# Mutations at a nanobody interface with Ava_4254

The target is the UPF0437 protein Ava_4254 from Cyanophyceae.

Target sequence: MRSIMVQSAKTDSVNQQTIEGLKLQIKKLNSKAGQLKMDLHDLAEGLPIDYQNLTALAAETYEIYRHLDELKSQLKSLEKNHDMGY

Starting nanobody, numbered sequentially along the chain: QVQLVESGGGLVQPGGSLRLSCAASGKGVRYLIHMDMAWFRQAPGQGLEAVATIDWLGGSIYYADSVKGRFTISRDNSKNTLYLQMNSLRAEDTAVYYCAAAHHYSPDQSYWGQGTLVTVSS

The predicted pose of the binder on its target:
């Protein structure tokens, strides 16, 4: 009951292993992060209305930017290895 | 904060089709677009089985091997609705079908419907 998703690891792994795939994933997550940021801004502007959603929305916003940082670090590592002929 | 209500279950003959819908509502429903969604089922005397899942972006889709090629999961974020198209139904598909949603990055906070019964019988 902790997770409702069954991971599709093969597809995600292939995309994350290439520079082009990783750039695409980062672009998609940046777009989604913008949506989360705007929702968080709108919730804050309307407080105290809907304050019950604040902790979940803040947690999601934190986690998506943390995930973006991880992907950007992976991309930087892959680009560095490519430049060195690996 | 999110209420999920399934519909579309019923009695159908083997080889038939059904389309399940799951309508989301409530104060948290505007944030459904940040959630992964899934269909689970429970047959009599069996545990809960993941049937199909679709992530918050709509790109990562999973099907149980027993339903691949016969069932199609989809979501319409503008209607806050999840669907399960079930084709070529078999007796072993008889179960109560549950809709579920959880925040993609905070999956411990999940929401579940009450279920809809699907009976496949001659």
């Amino acid at each position: 009951m902790r997770s409702i998703m069954v991971q599709s690891a093969k597809t995600d792994s292939v995309n994350q292993q290439t520079i082009e795939g990783l750039k695409l994933q980062i672009k998609k997550l940046n777009s989604k992060a913008g949506q989360l940021k705007m929702d968080l801004h709108d919730l804050a502007e309307g407080l105290p209305i809907d304050y019950q959603n604040l902790t979940a929305l803040a947690a999601e916003t934190y986690e998506i930017y943390r995930h973006l940082d991880e992907l950007k670090s992976q991309l930087k590592s892959l680009e560095k290895n490519h430049d060195m002929g690996y | 904060q999110v209420q999920l209500v399934e519909s579309g279950g019923g009695l159908v003959q083997p080889g038939g089709s059904l389309r399940l819908s799951c309508a989301a509502s409530g104060k948290g429903v505007r944030y459904l677009i940040h959630m992964d969604m899934a269909w689970f089922r429970q047959a009599p005397g069996q545990g809960l089985e993941a049937v199909a899942t679709i992530d918050w972006l709509g790109g990562s889709i999973y099907y149980a091997d027993s339903v691949k090629g016969r069932f199609t999961i989809s979501r319409d974020n503008s209607k806050n609705t999840l669907y399960l198209q079930m084709n070529s139904l078999r007796a072993e598909d008889t179960a109560v079908y549950y809709c579920a949603a959880a925040h993609h990055y905070s999956p411990d906070q999940s929401y579940w419907g009450q279920g809809t019964l699907v009976t496949v019988s001659s």

All structures and binding changes here are computed predictions, not laboratory measurements.

## CDR1 and the end of CDR2

The first variant makes the mutation G28N in the binder's CDR1, where the glycine grazes target N53. Predicted affinity falls relative to the parent sequence, meaning the best design so far. No reliable pose emerges; the loop may need a backbone shape that glycine adopts more easily.

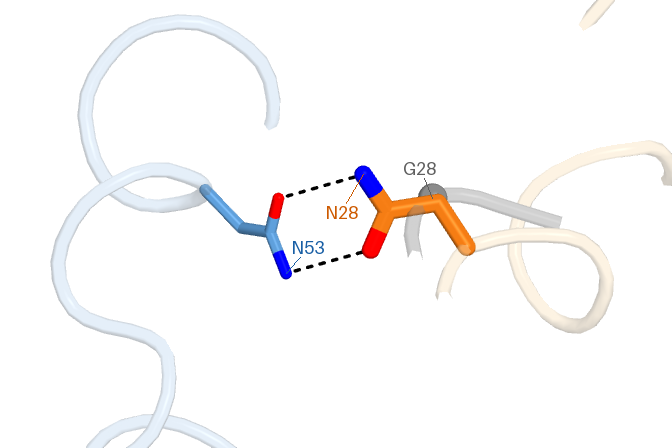
G28N beside target N53, with the old side chain gray, the new one orange and target residues blue. In every panel, a dashed line is a polar contact in that particular model; a bond that most other predictions lack is treated as absent in the text.

In CDR2, Y62I replaces a ring that rests on target V6. Predicted affinity holds about level, and the parent sequence stays. The isoleucine finds no lasting contact, suggesting that the tyrosine's packing contributes little.

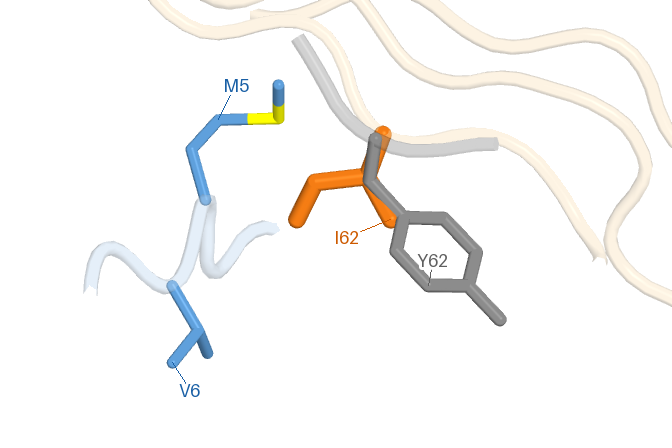
Y62I with target M5 and V6.

The next variant combines Y31V, I33D and H34I. Binder Y31 lies against target D39, L43, N53 and L57, and the backbone of binder I33 hydrogen-bonds to target K32. Binder H34 touches target K32, Q35 and L36 and hydrogen-bonds to target D39. Predicted affinity falls sharply, leaving no dependable pose. Removing two rings probably strips away important packing, though the mutations cannot be judged separately.

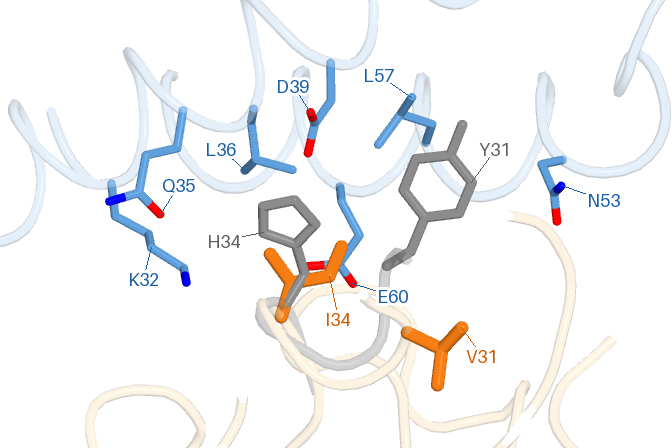
H34I and Y31V laid onto the parent's pose, with target residues including K32, L36, D39 and L57.

## Contacts across the three loops

Y105N shrinks a CDR3 residue that lies along target E60, E63, I64 and H67, hydrogen-bonding to that histidine and, through its backbone, to target E60. Predicted affinity is essentially unchanged, and the mutation is not kept. The asparagine touches only target A59, but new packing elsewhere, including binder W56 against target E60, may compensate.

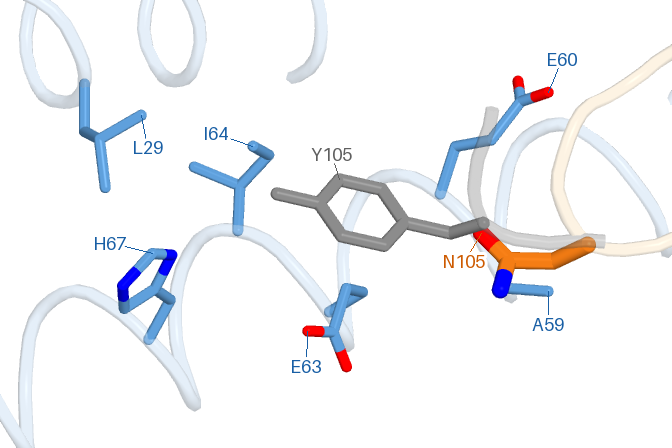
Y105N with target L29, A59, E60, E63, I64 and H67.

D55V, S60N and H103K come together. Binder D55 and S60 brush target M5, with the serine also near target D12, while binder H103 sits against target A56 and E60. Predicted affinity falls steeply. Without a trustworthy pose, the contacts cannot show which mutation is responsible.

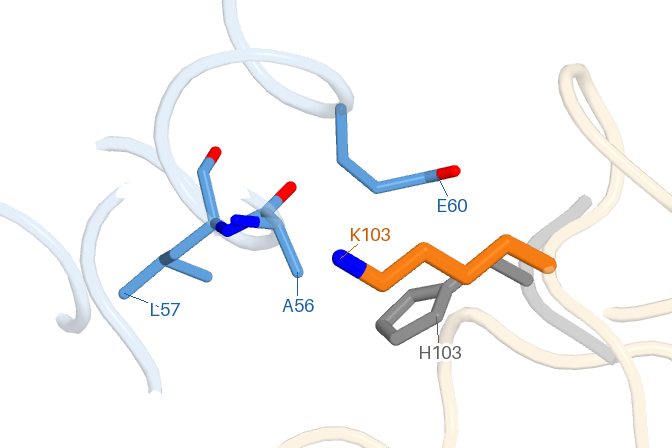
H103K laid onto the parent's pose, with target A56, L57 and E60.

H34N alters only the histidine that meets target K32, Q35, L36 and D39. The result is a large fall in predicted affinity, and the binder's placement becomes uncertain. Asparagine can also form hydrogen bonds, so the site may need the ring's reach and shape, which the earlier isoleucine lacks too.

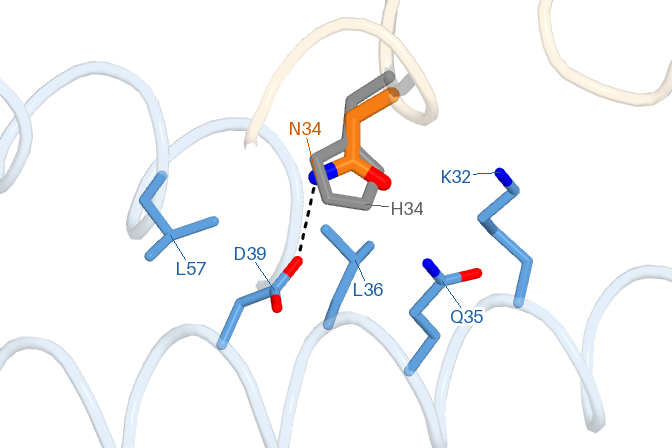
H34N with target K32, Q35, L36, D39 and L57.

G58D puts an acidic side chain at a CDR2 position with no consistent target contact. Predicted affinity rises, and this variant becomes the parent sequence. The aspartate has no stable partner in this model either. Elsewhere, binder D55 settles against target M5 and the backbone of binder W56 hydrogen-bonds to target K32, while binder Y105 loses some contacts. The benefit may be indirect, through loop shape or charge.

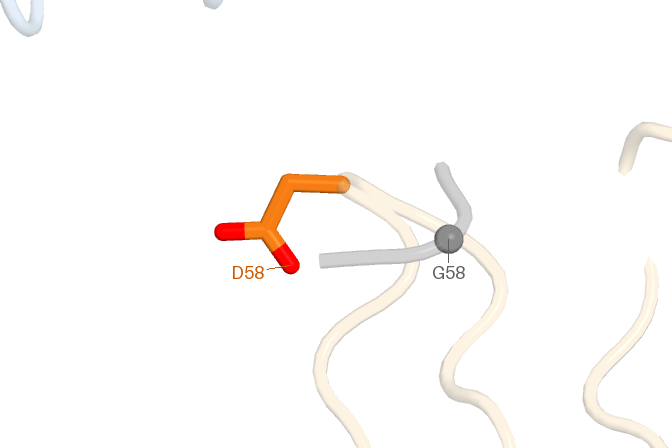
G58D, with the previous binder laid onto the new pose and no target residue close enough to draw.

## CDR3 and the helix around target E60

Y105N is now made in the parent sequence carrying G58D, where the tyrosine leans on target E60 and E63. This time predicted affinity falls. The asparagine meets target A59 and E63, apparently a poorer substitute in this setting. A mutation tolerated in one background can be costly in another.

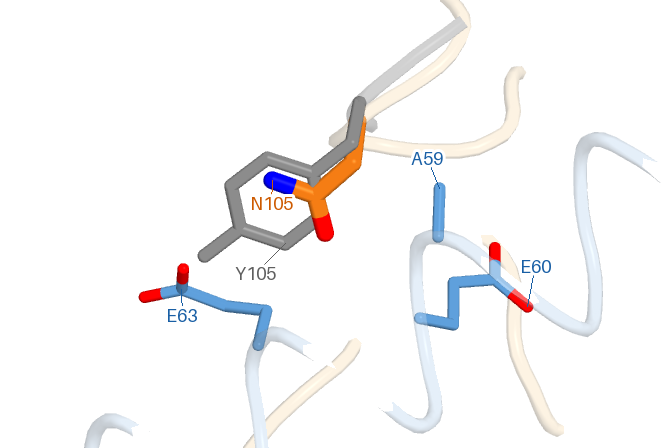
Y105N with target A59, E60 and E63.

Y105K exchanges the same ring, beside acidic target E60 and E63, for a positive side chain. Predicted affinity falls here too. The lysine lies against target A59 and E63 without forming a salt bridge, so opposite charge alone seems unable to replace the ring's packing.

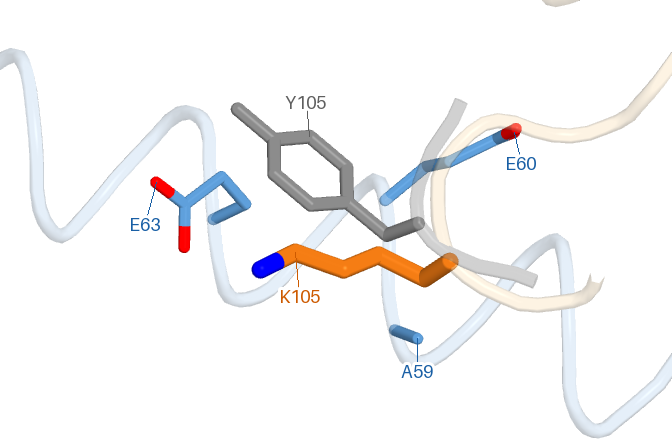
Y105K with target A59, E60 and E63.

H103Y replaces a histidine that contacts target A56 and E60 and, in this parent sequence, hydrogen-bonds to the latter. Predicted affinity rises sharply, and the mutation is carried forward. The tyrosine covers the same residues without that bond, while binder Q1 gains contacts with target Q52 and N53. A larger aromatic face plausibly fits better over the small alanine on this helix.

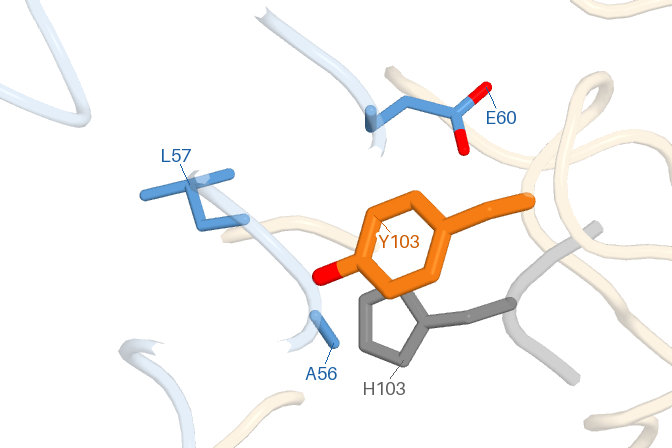
H103Y with target A56, L57 and E60.

D108W swaps an aspartate with no regular target partner for a bulky ring. Predicted affinity falls a long way. The tryptophan also finds no partner; binder Q1 leaves target Q52 and N53, while binder R30 gains salt bridges to target D39 and D42. The mutation may disturb CDR3's shape and thus how the binder sits.

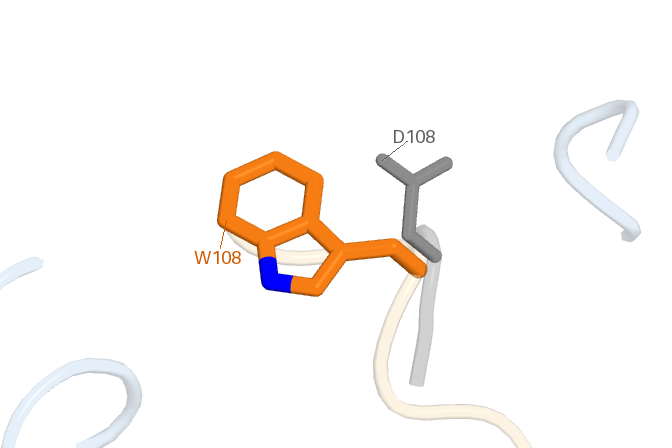
D108W, with the previous binder laid onto the new pose and no target residue close enough to draw.

## CDR2 and CDR3 side chains

D58K reverses the charge of an aspartate that, in the current parent sequence, forms a salt bridge with target K28. A steep fall in predicted affinity follows. The new lysine pairs with target D12 instead, and binder Q1 loses its contacts. Repulsion from target K28 is a likely cause, and the alternative salt bridge does not appear to offset it.

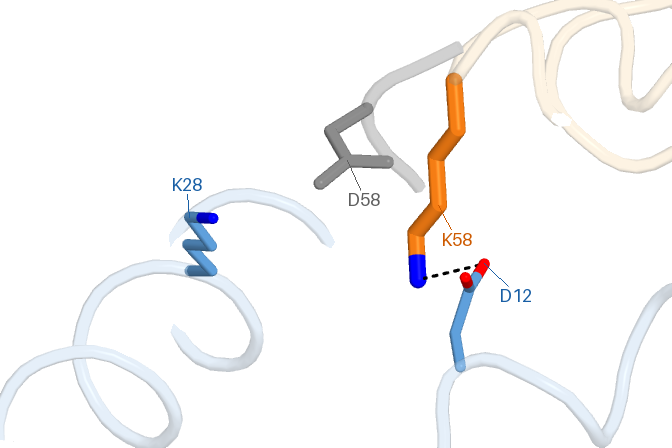
D58K with target D12 and K28.

Y103G removes the side chain covering target A56 and E60. Predicted affinity falls heavily. Glycine only skims target E60, supporting the inference that the ring supplies important packing, although added loop flexibility may also matter.

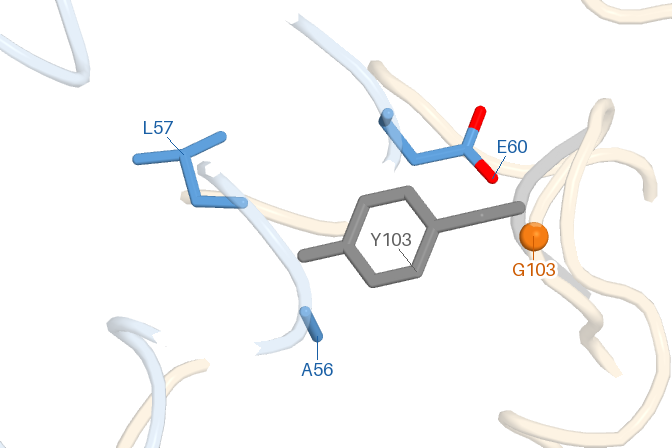
Y103G with target A56, L57 and E60.

Another variant joins T53S, Y103L and Q109Y. Binder T53 touches target M5 and hydrogen-bonds to the backbone of target V6; binder Y103 covers target A56 and E60, and binder Q109 just reaches that alanine. Predicted affinity again falls sharply, with no reliable pose. Losing the ring at position 103 would fit the glycine result, but either other mutation could contribute.

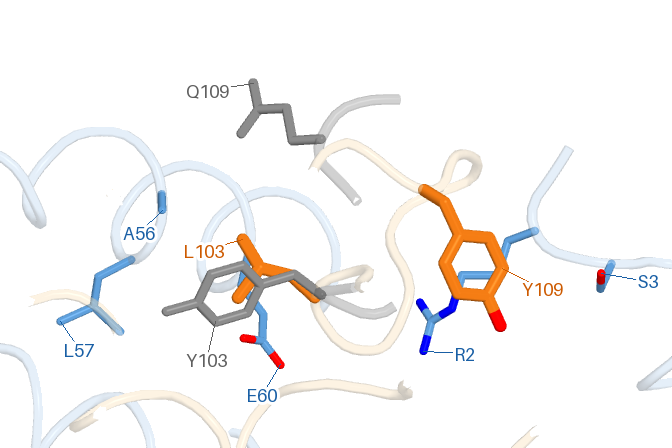
Y103L and Q109Y with target R2, S3, A56, L57 and E60.

H104E changes a residue whose backbone hydrogen-bonds to target E60. Predicted affinity falls far below that of the parent sequence. The pose moves, the glutamate only grazes target E60, and binder Q1 lets go of target Q52 and N53. Repulsion between the two carboxylates is a plausible reason: even a backbone contact can depend on its side chain.

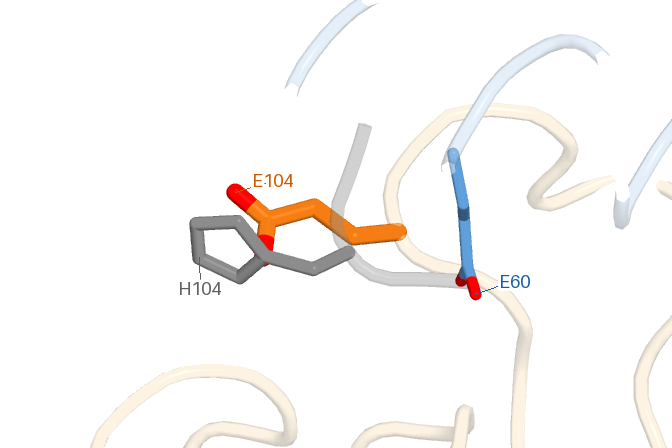
H104E beside target E60.

Y62H, A102W and S106N are made together. Binder Y62 rests on target V6, binder A102 touches target I4, and binder S106 hydrogen-bonds to target E60. Predicted affinity rises, and all three enter the parent sequence. In a shifted pose, binder W102 lies against target V6, while binder H62 and N106 make only glancing contacts. In the framework, binder F40 gains target V6 and A9, and binder L48 gains target M5. Better hydrophobic packing around the target's N-terminal helix may explain the gain, though no mutation can be credited alone.

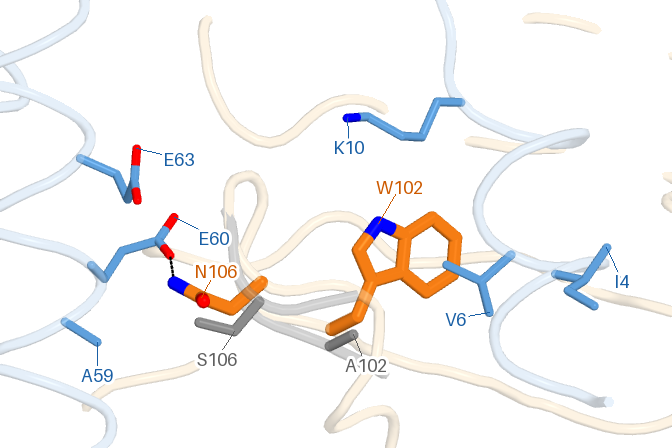
A102W and S106N with target I4, V6, K10, A59, E60 and E63.

D55S, D58E and Y105H span both loops. Binder D55 has no persistent contact, binder D58 pairs with target K28, and binder Y105 lies along target E60, E63, I64 and H67. Predicted affinity falls steeply. Yet the glutamate keeps the salt bridge, the histidine keeps the tyrosine's partners, and the serine brushes target T11. Binder L57 loses target L29 and binder H104 loses its backbone bond, but other contacts form, so the size of the fall is not readily explained.

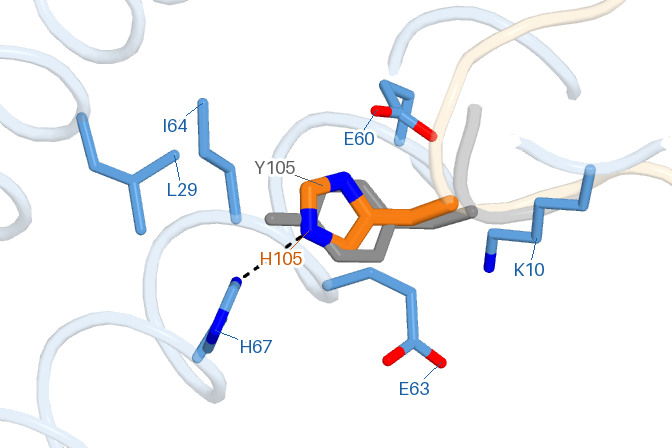
Y105H with target K10, L29, E60, E63, I64 and H67.

## The interface as a whole

The best design carries G58D, Y62H, A102W, H103Y and S106N. Its predicted affinity is far above that of the starting nanobody, and its interface is modelled with confidence.

Final sequence: QVQLVESGGGLVQPGGSLRLSCAASGKGVRYLIHMDMAWFRQAPGQGLEAVATIDWLDGSIHYADSVKGRFTISRDNSKNTLYLQMNSLRAEDTAVYYCAAWYHYNPDQSYWGQGTLVTVSS

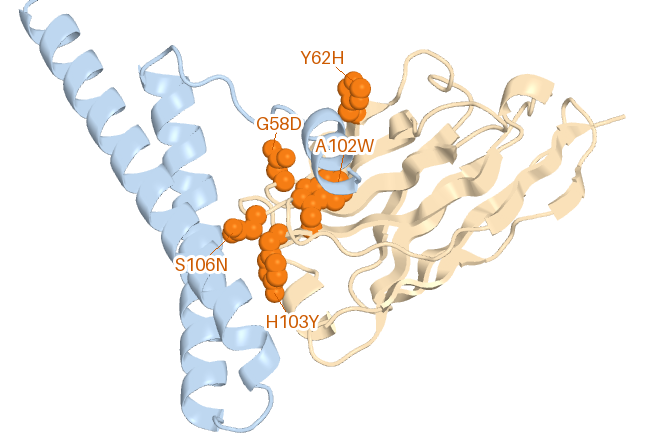
The final complex, with the target pale blue, the binder pale orange and side chains that differ from the start as orange spheres.

The predictions favor aromatic rings against this target's helices. The clearest case is tyrosine at binder position 103, over target A56 and E60. Tyrosine is also preferred at binder position 105, depending on the background. In CDR1, they favor keeping binder H34 against target L36 and D39, along with binder G28 and probably Y31.

In CDR2, the preference is for aspartate at binder position 58, facing target K28. Its neighbors, binder W56 and L57, pack around target L29 and K32, although neither is varied. The target's N-terminal helix appears to suit a hydrophobic surface, supplied by binder F40, L48, W102 and W112.

The predictions argue against removing the rings at binder positions 34 and 103, and against placing like charges opposite target K28 or E60. They also disfavor tryptophan at binder position 108, even though that position makes no lasting contact with the target.